User: What surface does this antibody Fv cover on its target, a glutaredoxin-related protein from Amygdalobacter?

Target sequence: MIKVYGMPTCPDCVFVDEQIKDNANFQIIDIGANVRNLREFLSLRDKLEAFLEAKKAGSIGIPCFMLEDGTVSLNPAVVGLKQRTEADVIKGQACSLDGTGC

Starting antibody: VH: EVQLVESGGGLVQPGGSLRLSCAASGYTFDNHNIHWVRQAPGKGLEWVGMIMIVIDDKRFNPNFKDRFTISADTSKNTAYLQMNSLRAEDTAVYYCATRSVSDPGRVYWGQGTLVTVSS VL: DIQMTQSPSSLSASVGDRVTITCKSSQSLYDEVLGKNGLAWYQQKPGKAPKLLIYWASNLQSGVPSRFSGSGSGTDFTLTISSLQPEDFATYYCQQTFGRVYTFGQGTKVEIK

Reply: The heavy chain covers the target's Leu44, Lys47, Leu48 and Glu49, along with Met66 through Val72, which includes acidic Glu68 and Asp69. The light chain reaches a mostly hydrophobic patch around Ile2, Phe26, Leu67 and Val79. Each chain is numbered sequentially. All structures and binding changes here are computed, not measured.

User: With that antibody as the template, what does heavy Ile55Gly/Arg106Asn do? Ile55 rests on the target's Met66, and Arg106 forms a salt bridge with its Glu49.

Reply: It is predicted to weaken binding greatly, and no reliable pose emerges. Losing a hydrophobic side chain, a charge pair or both could be responsible.

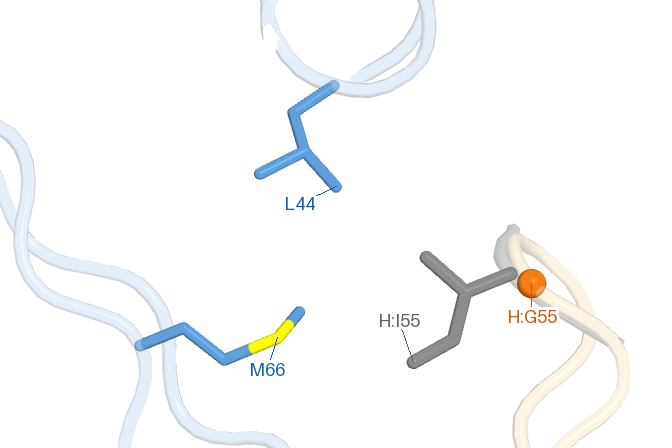
Heavy Ile55Gly, overlaid on the template's pose near Leu44 and Met66, with the old side chain gray, the new residue orange and the target blue. Here and below, any dashes link polar atoms that lie close in one sampled model; the discussion ignores those that don't recur across predictions.

User: And heavy Asp30Asn/Asn31Gln? Asp30 lies against the target's Lys47, while Asn31 touches Leu48 and Glu49 and hydrogen-bonds to the backbone of Lys47 and Glu49.

Reply: Computed binding goes down, and the antibody's placement is uncertain. Glutamine may be too long for those backbone bonds, though its effect cannot be separated from its partner's.

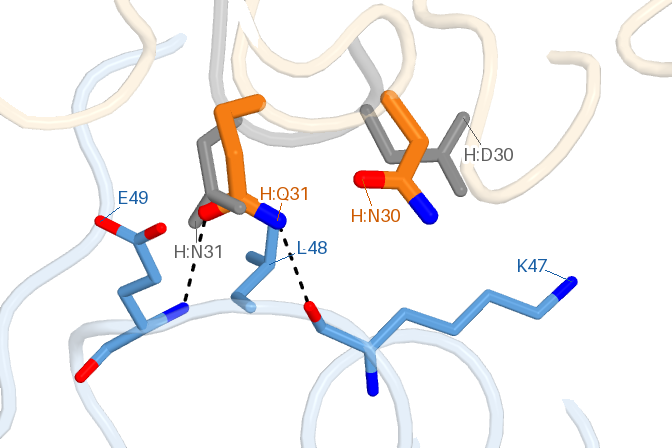
Heavy Asp30Asn/Asn31Gln beside the target's Lys47, Leu48 and Glu49.

User: What about heavy Asn31Ala/Arg59His? Arg59 hydrogen-bonds to the backbone of the target's Glu68.

Reply: This design ranks far worse and has no dependable pose. Alanine cannot make Asn31's side-chain bonds, and histidine lacks arginine's reach, so two attachments may loosen together.

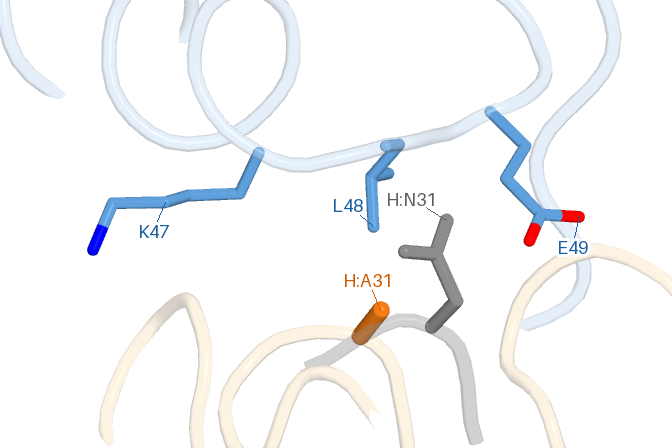
Heavy Asn31Ala near the target's Lys47, Leu48 and Glu49.

User: Heavy Asp103, in CDR-H3, has no consistent contact with the target. What happens with Asp103Gly?

Reply: That replacement is predicted to boost binding greatly, and the design becomes the template. Gly103 only grazes the target's Thr71, too little to explain the gain. Removing a negative charge that approaches an acidic surface may help, as may glycine's backbone freedom.

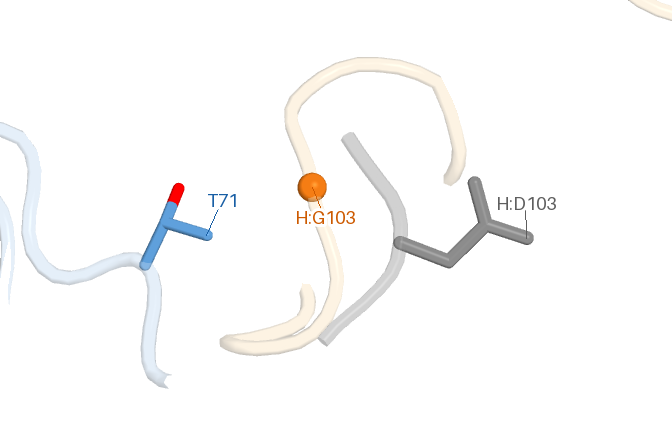
Heavy Asp103Gly beside the target's Thr71.

User: How does heavy Arg59Tyr/Val101Tyr fare? Besides Arg59's bond to Glu68, this involves Val101, which touches the target's Leu48 and pairs backbone to backbone with Val72.

Reply: Computed binding drops sharply, with no trustworthy pose. A bulky ring at 101 could pry the backbones apart, and tyrosine at 59 gives up a positive charge next to a glutamate.

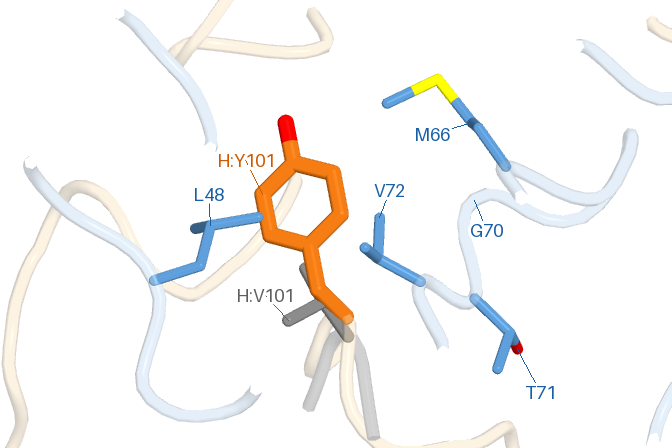
Heavy Val101Tyr among the target's Leu48, Met66, Gly70, Thr71 and Val72.

User: Light Tyr102 just brushes the target's Asp69. What does Tyr102Phe do?

Reply: It is predicted to diminish binding greatly. Phe102 has no lasting target contact. Only a hydroxyl is removed, so that group may suit the polar surroundings or support nearby loops, but the faint contact does not explain so large a loss.

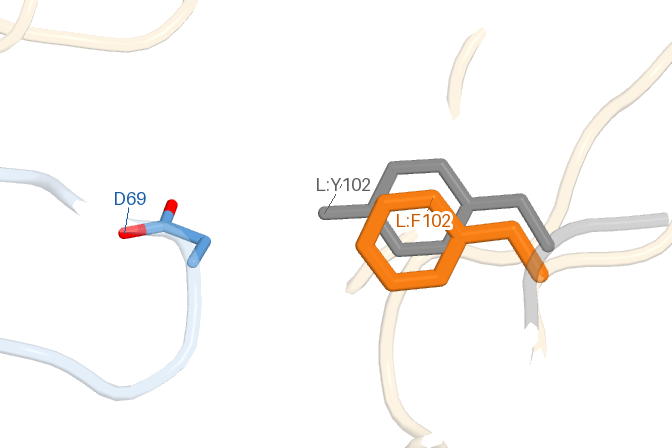
Light Tyr102Phe near the target's Asp69.

User: And heavy Met52Asn/Arg99Asn? Met52 sits on the target's Gly70, while Arg99 makes a salt bridge with Asp69 and a hydrogen bond to Thr71.

Reply: It ranks much worse, and its position on the target is unresolved. Short, neutral asparagine probably cannot substitute for arginine's charge pair, and it may also cover Gly70 less well than methionine.

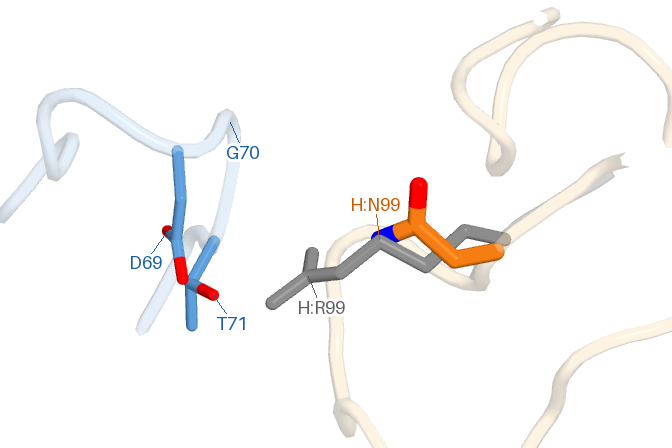
Heavy Arg99Asn, overlaid on the template's pose by the target's Asp69, Gly70 and Thr71.

User: What about heavy Asn31Asp with light Leu34Ile? Asn31 holds the target's backbone at Lys47 and Glu49, and Leu34 nestles against Leu67 and Val79.

Reply: Computed binding is about level, so the template stays. Asp31 keeps the Glu49 backbone bond but loses the one to Lys47 and brings like charges close. Ile34 lightly touches Leu67, Val78 and Val79. Similar side-chain sizes may make both tolerable, or their effects may cancel.

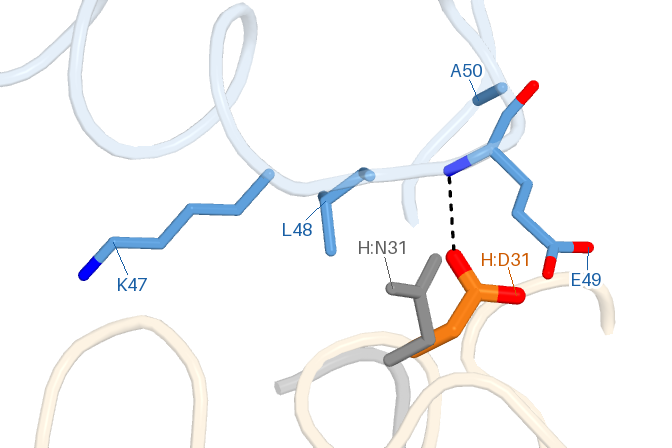
Heavy Asn31Asp beside the target's Lys47, Leu48, Glu49 and Ala50.

User: What does heavy Asp30Glu/Arg59His do to their contacts with the target's Lys47 and Glu68?

Reply: The pair is predicted to weaken binding substantially. Glu30 still lies against Lys47, but His59 only skims Glu68, without the hydrogen bond. Heavy Asn31 also loses its bond to Lys47, and light Arg100 its salt bridge with Glu68. A weaker hold on Glu68 is a plausible cause, though histidine is not tested alone.

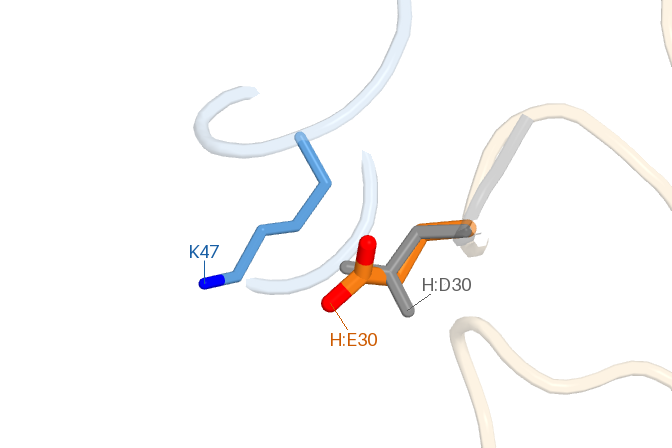
Heavy Asp30Glu against the target's Lys47.

User: And heavy Met52Leu with light Val33His? Met52 covers the target's Gly70, and Val33 meets Ile2, Asn25 and Phe26.

Reply: Computed binding falls steeply. Leu52 touches Met66 and Gly70. His33 hydrogen-bonds to Asn23, Asn25 and, backbone to backbone, Gly80; it keeps Phe26 but leaves Ile2. Light Leu34 shifts from Val79 to Val78. The new polar bonds may not repay the disturbed hydrophobic fit, or branched Leu52 may sit poorly.

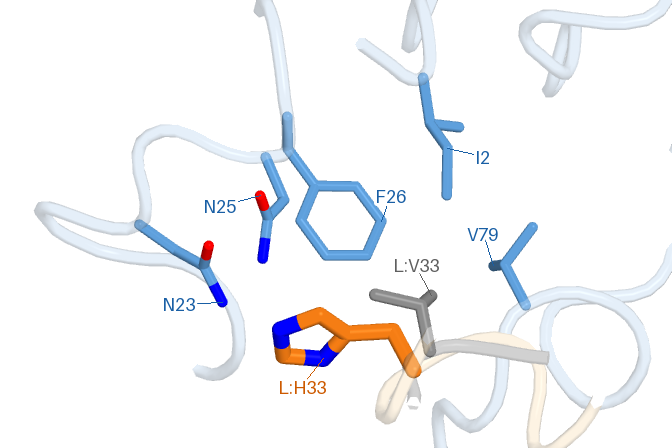
Light Val33His among the target's Ile2, Asn23, Asn25, Phe26 and Val79.

User: How about light Leu34Ile/Tyr102Phe, where the old residues meet the target's Leu67 and Val79 and, faintly, Asp69?

Reply: The design ranks worse than the template. Ile34 retains only Val79, and Phe102 makes no consistent contact. The missing hydroxyl is the likelier cause, since Tyr102Phe also ranks lower by itself.

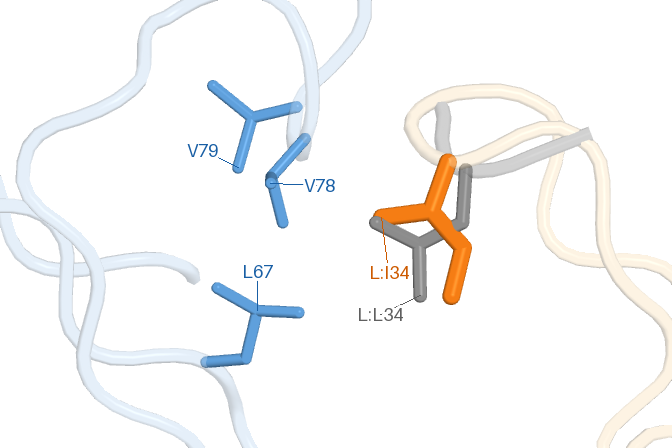
Light Leu34Ile near the target's Leu67, Val78 and Val79.

User: What happens with heavy Asp30Phe/Asn31Asp? The old residues lie along the target's Lys47, Leu48 and Glu49.

Reply: This is predicted to strengthen binding, and both replacements enter the template. Phe30 lies against Lys47, while Asp31 touches Leu48 and bonds to Glu49's backbone despite their like charges. Heavy Thr28 gains contact with Glu49, and heavy Val101 leaves Leu48. The ring may suit lysine's hydrocarbon stem, but neither replacement is isolated.

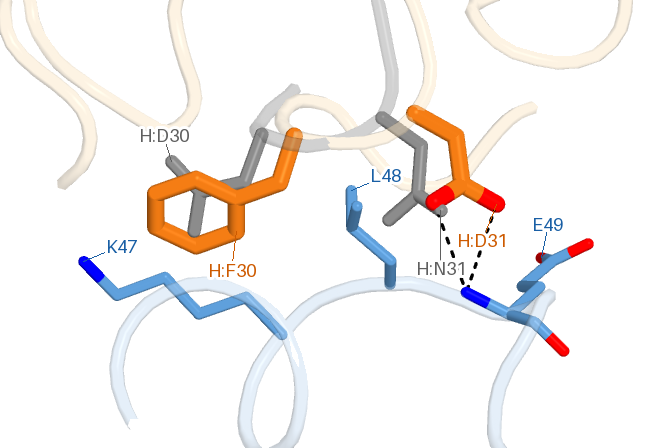
Heavy Asp30Phe/Asn31Asp along the target's Lys47, Leu48 and Glu49.

User: And heavy Phe30Leu with light Leu34Ala? Phe30 rests on the target's Lys47, and Leu34 on Leu67 and Val79.

Reply: It ranks far worse, without a convincing pose. Both side chains shrink, and alanine in particular may leave a gap over the hydrophobic patch.

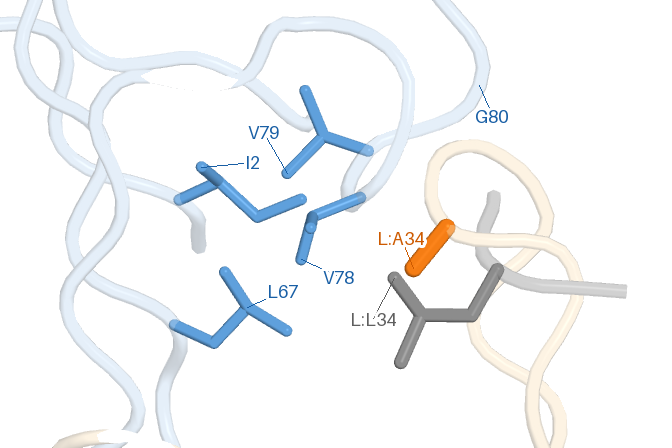
Light Leu34Ala near the target's Ile2, Leu67, Val78, Val79 and Gly80.

User: What about heavy Phe30Ile/Arg59Leu, at the contacts with the target's Lys47 and the Glu68 backbone?

Reply: It is predicted to diminish binding severely, and the pose is again uncertain. Leucine cannot supply arginine's hydrogen bond or charge, and isoleucine may fit Lys47 less well than a flat ring.

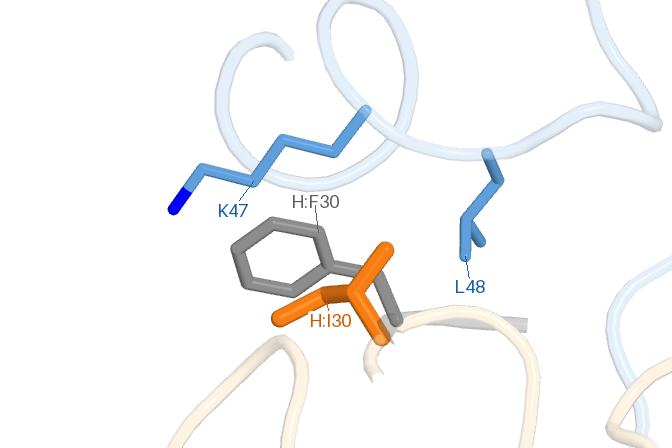
Heavy Phe30Ile beside the target's Lys47 and Leu48.

User: How does light Leu34Ile/Gly38Arg fare? Leu34 touches the target's Leu67 and Val79, while Gly38 has no regular contact.

Reply: Computed binding goes up, and the template takes both replacements. Ile34 grazes Leu67, Val78 and Val79, and Arg38 forms a salt bridge with Asp69. That charge pair is a likely contributor, although Gly38Arg is never tested alone.

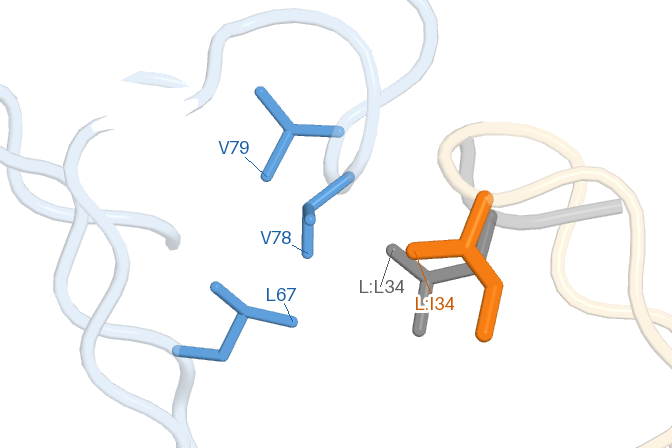
Light Leu34Ile beside the target's Leu67, Val78 and Val79.

User: Which design is best overall?

Reply: The one carrying heavy Asp30Phe/Asn31Asp/Asp103Gly and light Leu34Ile/Gly38Arg. It ranks far better than the starting antibody, and its interface is predicted with confidence.

Final antibody: VH: EVQLVESGGGLVQPGGSLRLSCAASGYTFFDHNIHWVRQAPGKGLEWVGMIMIVIDDKRFNPNFKDRFTISADTSKNTAYLQMNSLRAEDTAVYYCATRSVSGPGRVYWGQGTLVTVSS VL: DIQMTQSPSSLSASVGDRVTITCKSSQSLYDEVIGKNRLAWYQQKPGKAPKLLIYWASNLQSGVPSRFSGSGSGTDFTLTISSLQPEDFATYYCQQTFGRVYTFGQGTKVEIK

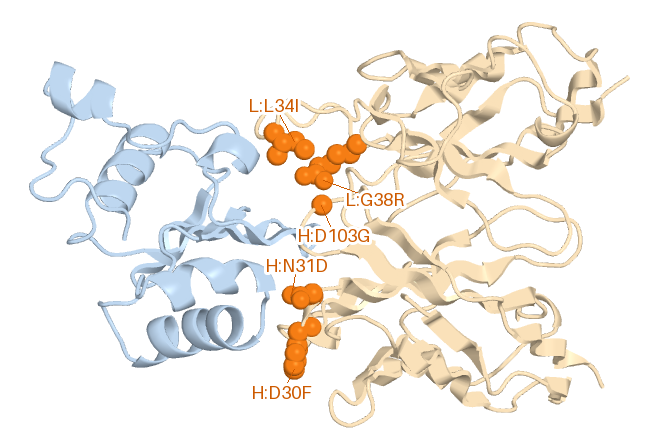
The final complex, with the target pale blue, the antibody pale orange and side chains that differ from the start as orange spheres.

User: What does this target want from a binder?

Reply: The predictions favor arginines around its acidic loop: heavy Arg99 and light Arg38 at Asp69, and heavy Arg59 and light Arg100 at Glu68. Every design replacing heavy Arg59 or Arg99 ranks far worse, though each carries a second replacement.

They also favor hydrophobic cover: heavy Phe30 on the target's Lys47, Val54 on Leu44 and Leu48, Ile55 on Met66 and Met52 on Gly70, with light Val33 and leucine or isoleucine at light 34 over the patch around Val79. Short polar asparagine or aspartate at heavy 31 suits the Glu49 backbone, while heavy Asn33 and Val101 hold the backbone at Asp69 and Val72.

The clearest single preferences are glycine over aspartate at heavy 103 and tyrosine over phenylalanine at light 102. More tentatively, the predictions argue against stripping side chains from the hydrophobic contacts or crowding heavy 101 and light 33 with rings.